# Designing a minibinder for an archaeal flavodoxin-like protein

The target is a flavodoxin-like domain-containing protein from Hadesarchaea archaeon.

Target sequence: MPAVVVYYSRTGNTKKIAEAIARGAKARCEPVEKAEEVMRGADLFFIGTPVHSFGPSRPILEFLRKTDWSGKKVALFCTYAALGNRRTLRKMAREIEKRGGKVVGEFWCKGRFKFLRKGKPDAEDERKAEEFGRKVVSGQGTS

Starting binder sequence: FKKLFKGLDNYEPIYLALAQLIEDFPPEELNSPESIKKFKEKEEEFKEEVEENGDEFTEKQKKKIKKFVDSEEGRKELIEFYKMIN

All structures and outcomes here are computed, and none is measured by experiment.

## 1. E12R, Q20Y, D24E and E48D

In the starting binder, our first reference, Gln20 touches target Phe54, Ala81 and Leu83 and hydrogen-bonds to the backbone of Ala82 and Leu83. Binder Asp24 hydrogen-bonds to target Ser53, Glu48 pairs with target Arg87, and Glu12 grazes target Leu116 and Arg117. What happens with E12R, Q20Y, D24E and E48D?

The candidate is predicted to bind far worse and cannot be placed reliably. Losing glutamine's hydrogen bonds may contribute, though no substitution is isolated.

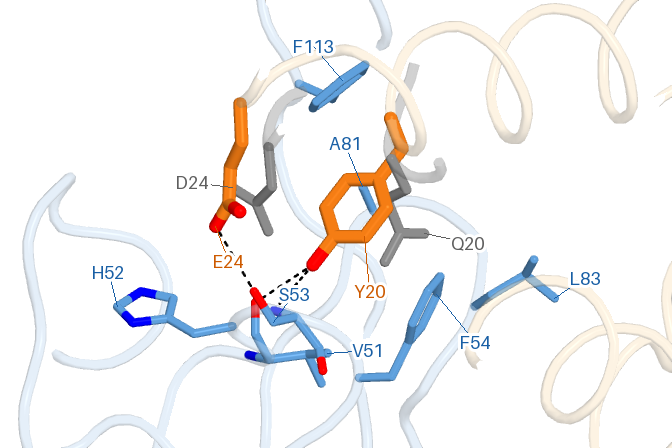
Q20Y and D24E near target Ser53, Phe54 and Leu83, with old side chains gray, new ones orange and target residues blue. Throughout, dashed lines are the polar contacts of just the one model drawn; the text follows the consensus of the predictions, so the two can differ.

## 2. Y15N, L16F, A17V and E48M

Binder Tyr15 touches target Leu116, Leu16 meets target Phe113, Leu116 and Arg117, and Ala17 rests against target Leu83. How do Y15N, L16F and A17V fare alongside E48M, which removes a salt bridge to target Arg87?

By the score, the result is far inferior. No dependable pose emerges, perhaps because larger side chains crowd the first helix's contact face.

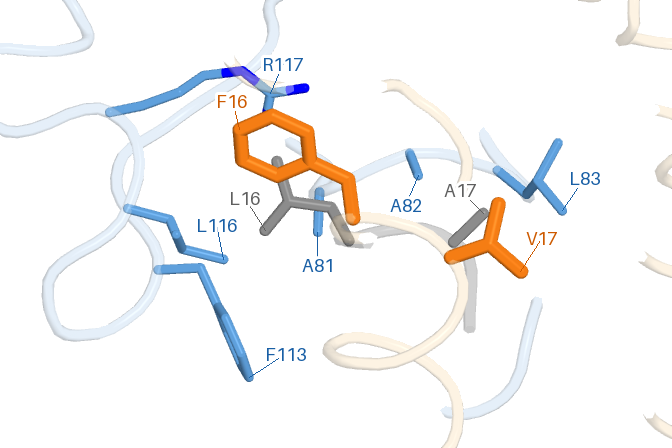
L16F and A17V beside target Leu83, Phe113 and Leu116.

## 3. A19F, E23Y, F46I and E56Q

Binder Ala19 and Glu23 contact target Phe113, Phe46 touches target Phe54 and Leu83, and Glu56 pairs with target Lys110. What follows from A19F, E23Y, F46I and E56Q?

Predicted binding is much worse, and placement is uncertain. Two new rings may not fit beside target Phe113.

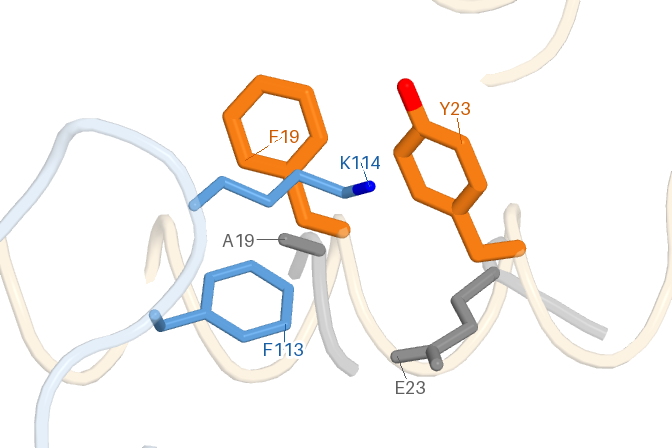
E23Y and A19F near target Phe113 and Lys114.

## 4. P13A and F46K

Binder Pro13 brushes target Ala82, while Phe46, on the second helix, lies against target Phe54 and Leu83. What do P13A and F46K do?

The pair is far inferior by the score, with no convincing pose. Burying lysine's charge among hydrophobic groups is a plausible cost, although losing proline could also matter.

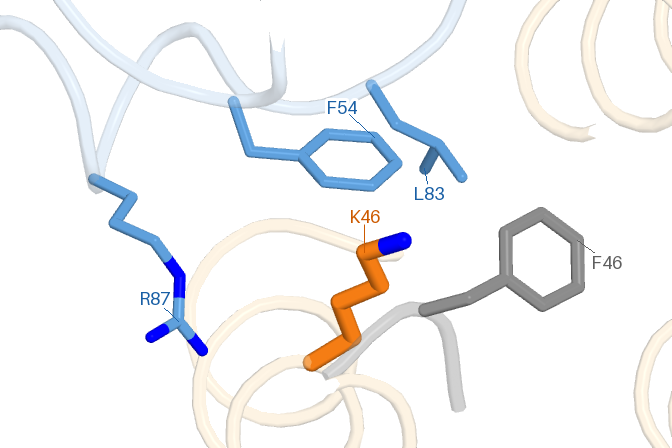
F46K, overlaid on the reference pose, near target Phe54, Leu83 and Arg87.

## 5. E56P

From a binder loop, Glu56 forms a salt bridge with target Lys110. How does E56P perform alone?

It is predicted to bind far worse, leaving its contacts unresolved. Proline restricts the backbone and lacks an amide hydrogen, so it may distort the loop.

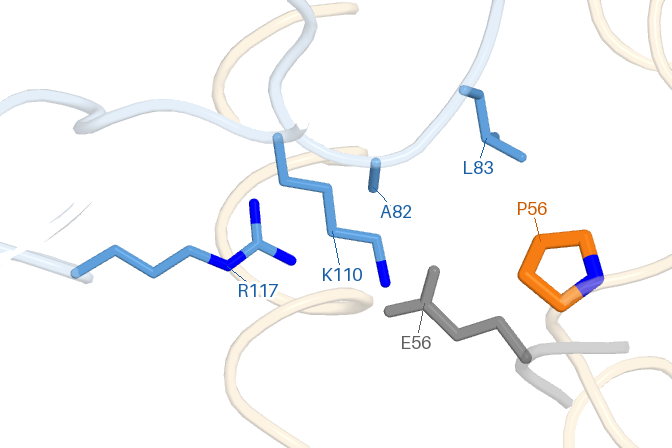
E56P, overlaid on the reference pose, near target Leu83 and Lys110.

## 6. Y15F, Q20M, E23R and D24F

Binder Tyr15 and Glu23 touch target Leu116 and Phe113 respectively, while Gln20 hydrogen-bonds to the target backbone and Asp24 to target Ser53. Where do Y15F, Q20M, E23R and D24F lead?

This candidate is far inferior by the score and has no reliable placement. Methionine and phenylalanine cannot reproduce those hydrogen bonds, which may explain part of the decline.

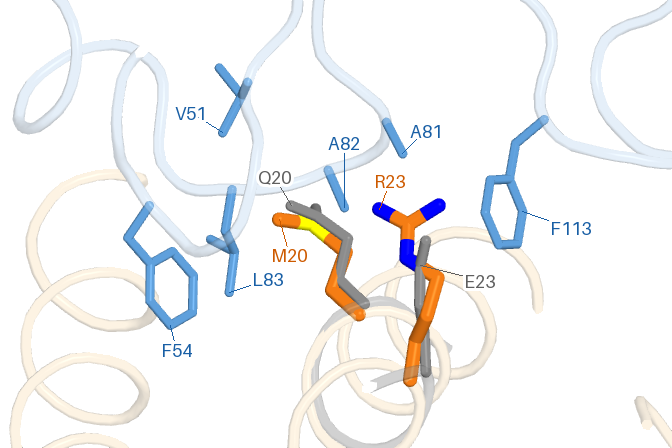
Q20M and E23R near target Phe54, Leu83 and Phe113.

## 7. E23D and E49L

Binder Glu23 touches target Phe113. On the binder's second helix, Glu49 lies against target Phe54 and Leu83, hydrogen-bonds to the Gly84 backbone and pairs with Arg87. What comes of E23D with E49L?

The candidate is predicted to bind better and becomes the reference. Binder Asp23 keeps its contact and adds a salt bridge to target Lys114. Leu49 nestles against target Phe54, Leu83, Gly84 and Arg87, the last now also paired with binder Glu52. Leucine probably suits this greasy patch, but either substitution could supply the gain.

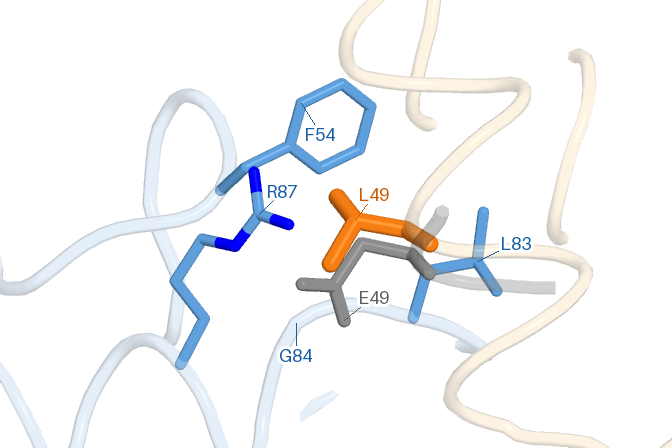
E49L among target Phe54, Leu83, Gly84 and Arg87.

## 8. Y82W

Tyr82, on the binder's fourth helix, makes no lasting target contact. Does Y82W matter?

Predicted binding is about the same, so the reference stays. Tryptophan likewise finds no steady partner, which probably explains the indifference.

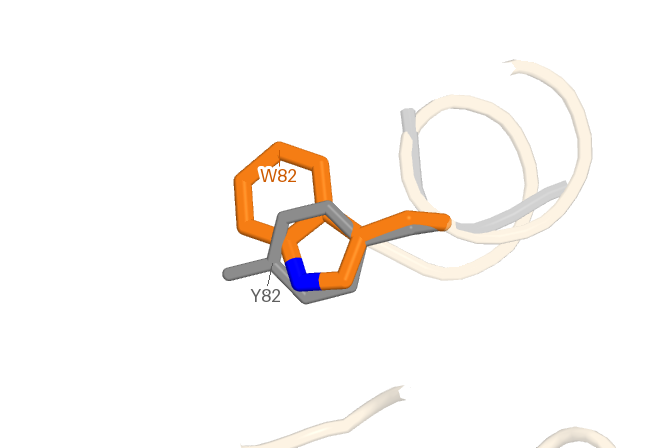
Y82W, with no target residue close enough to draw.

## 9. L16R, D23R, E45W and I85E

Binder Leu16 contacts target Ala81, Phe113, Leu116 and Arg117, and Ile85 meets target Lys114 and Phe115. Binder Asp23 and Glu45 pair with target Lys114 and Arg87 respectively. How do L16R, D23R, E45W and I85E compare?

Together they are far inferior by the score, without a trustworthy pose. Charging two hydrophobic contacts while removing two salt bridges probably disrupts too much.

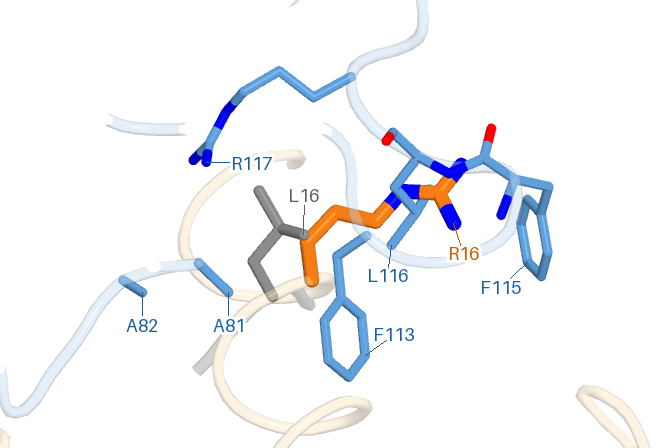
L16R, overlaid on the reference pose, near target Phe113, Leu116 and Arg117.

## 10. E45W, V50W, N53F and E56Y

Binder Val50 and Asn53 touch target Leu83, with Asn53 also hydrogen-bonding to target Asn85. Binder Glu45 and Glu56 pair with target Arg87 and Lys110. What do E45W, V50W, N53F and E56Y bring?

The candidate is predicted to bind much worse, and its position is unclear. Four aromatic side chains may overfill this edge of the interface.

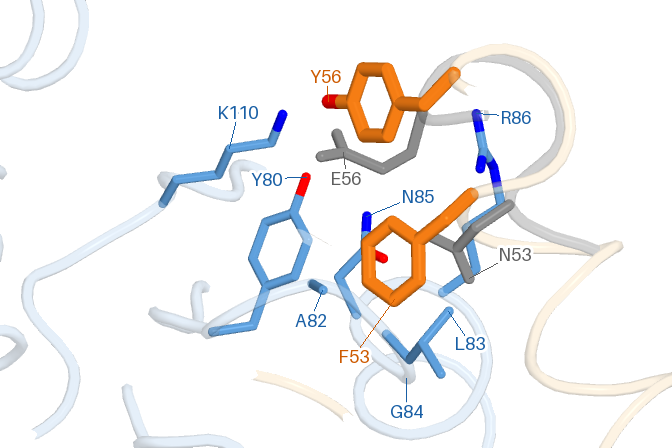
N53F and E56Y, overlaid on the reference pose, near target Leu83, Asn85 and Lys110.

## 11. L49F and N86D

Binder Leu49 sits against target Phe54, Leu83, Gly84 and Arg87, while the binder's terminal Asn86 hydrogen-bonds to target Lys114. What is the effect of L49F with N86D?

The score rates it far inferior, and no clear pose forms. Phenylalanine may be too bulky for leucine's niche, though N86D could share responsibility.

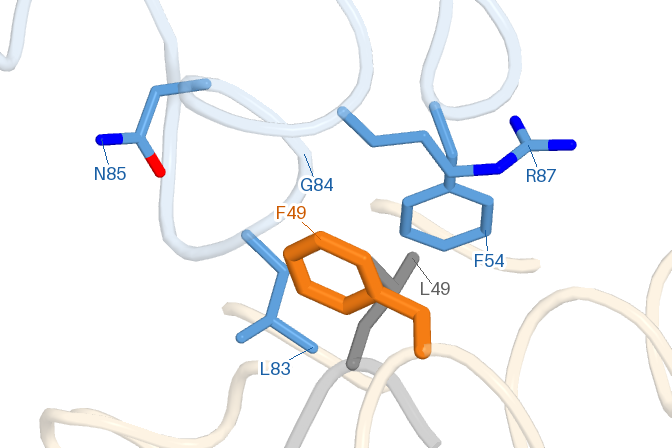
L49F beside target Phe54, Leu83 and Arg87.

## 12. E12F, E45D, L49F and E56D

Binder Glu12 grazes target Arg117, Glu45 and Leu49 both contact target Phe54 and Arg87, and Glu56 pairs with target Lys110. How does L49F behave with E12F, E45D and E56D?

Binding is again predicted to be far worse, with contacts undetermined. Suspicion of phenylalanine at binder position 49 grows, but the shortened acids might also miss their partners.

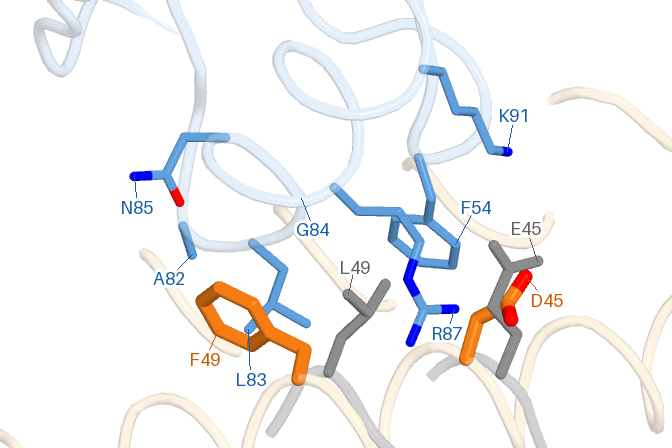
L49F and E45D, overlaid on the reference pose, near target Phe54, Leu83 and Arg87.

## 13. E12R and E48Q

Binder Glu12 only skims target Arg117, whereas Glu48 forms a salt bridge with target Arg87. What changes with E12R and E48Q?

The candidate is roughly level by the score and is not kept. Binder Arg12 approaches the like-charged target Arg117, and Gln48 has no steady partner. Some contacts elsewhere lapse, while binder Asn53 gains a hydrogen bond to target Arg86. Neither replaced glutamate appears essential.

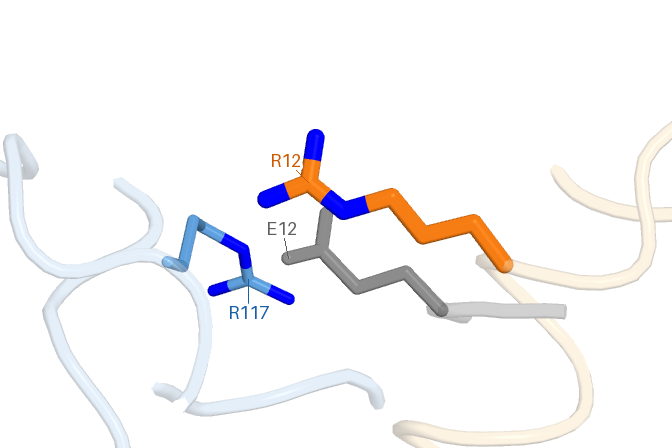
E12R near target Arg117.

## 14. F46A

The ring of binder Phe46 touches target Phe54 and Leu83. What happens when F46A removes it?

Predicted binding hardly changes, and the reference keeps phenylalanine. Alanine still reaches target Phe54, and binder Glu56 gains a hydrogen bond to target Tyr80. The ring seems dispensable, so earlier losses involving this position may reflect the particular replacements or their companions.

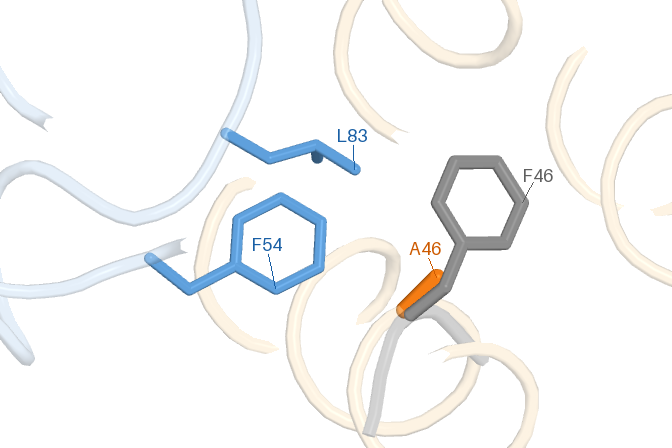
F46A beside target Phe54 and Leu83.

## 15. Y15R, K42N, E45T and Y82W

Binder Lys42 and Glu45 touch target Phe54; the first also hydrogen-bonds to the backbone of target Ser53, and the second pairs with target Arg87. Binder Tyr15 and Tyr82 currently lack steady target contacts. How do Y15R, K42N, E45T and Y82W fare?

Superior by the score, this candidate becomes the reference. Binder Asn42 and Thr45 both meet target Phe54, and Thr45 also touches target Arg87, while binder Arg15 and Trp82 remain unengaged. Binder Phe1 now reaches target Phe115 and Leu116, and binder Glu48 and Glu52 lose their bridges to target Arg87. Packing may outweigh charge pairing here, but no single substitution can be credited.

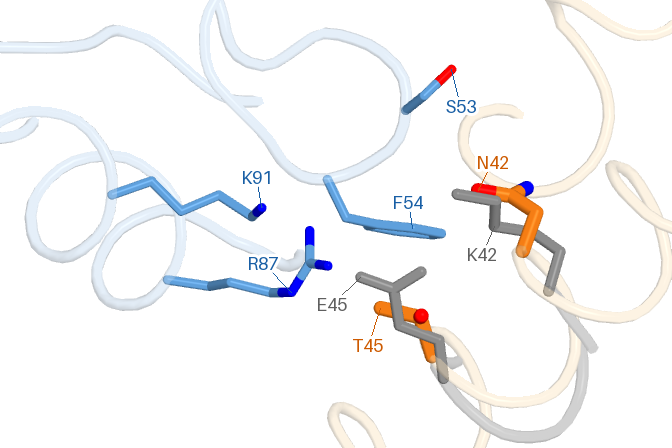
E45T and K42N near target Ser53, Phe54 and Arg87.

## 16. E56L

Binder Glu56 still pairs with target Lys110 from its loop. What does E56L do?

The candidate is predicted to bind far better and becomes the reference. Leu56 only brushes target Ala82 and Leu83, while binder Phe81 gains contact with target Leu116. These modest contacts do not explain so large a gain. The result does suggest that E56P suffers from proline itself more than from the lost bridge.

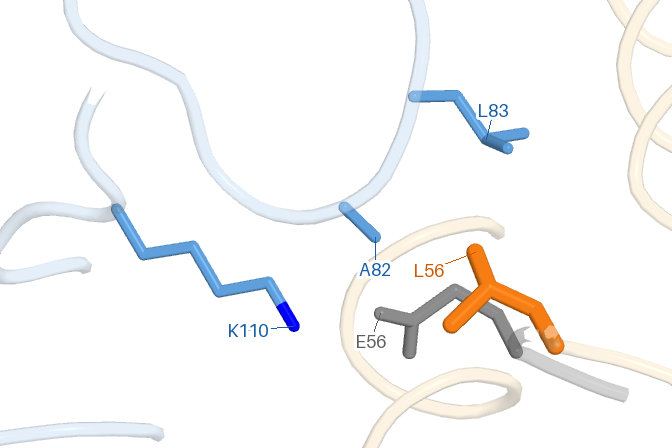
E56L near target Ala82, Leu83 and Lys110.

## What the target asks of a binder

The best design carries Y15R, E23D, K42N, E45T, E49L, E56L and Y82W. Its interface is confidently modelled, and it is predicted to bind far better than the start.

Final binder sequence: FKKLFKGLDNYEPIRLALAQLIDDFPPEELNSPESIKKFKENEETFKELVEENGDLFTEKQKKKIKKFVDSEEGRKELIEFWKMIN

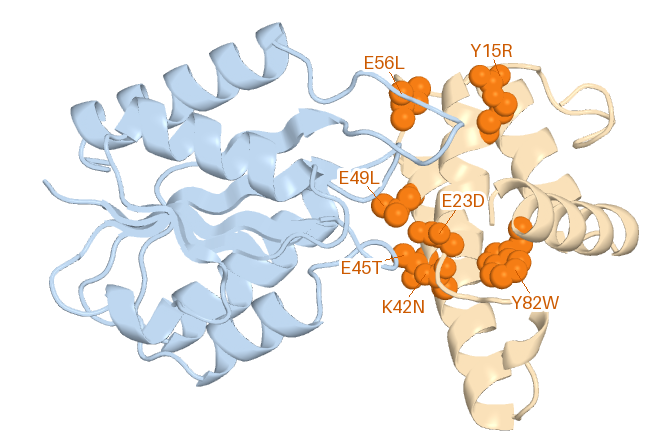
The final complex, with the target pale blue, the binder pale orange and substituted side chains as orange spheres.

The predictions favor covering two hydrophobic patches. Around target Phe54 and Leu83, they favor leucine at binder position 49, accompanied by compact Ala17, Asn42 and Thr45; binder position 46 accepts phenylalanine or alanine. The patch at target Phe113, Phe115 and Leu116 takes the binder's nonpolar Phe1, Leu16, Ala19, Phe81, Met84 and Ile85.

Polar contacts complete the modelled interface. Binder Gln20 hydrogen-bonds to the target backbone, Asp23 and Asp24 pair with target Arg10, and Asp23 also pairs with target Lys114. In the binder loop, leucine is strongly favored over glutamate at position 56.

The predictions disfavor proline at that position. Less certainly, because the substitutions come in groups, they also disfavor replacing binder Gln20, adding aromatic bulk at binder positions 16, 19 or 49, and placing charges against either hydrophobic patch.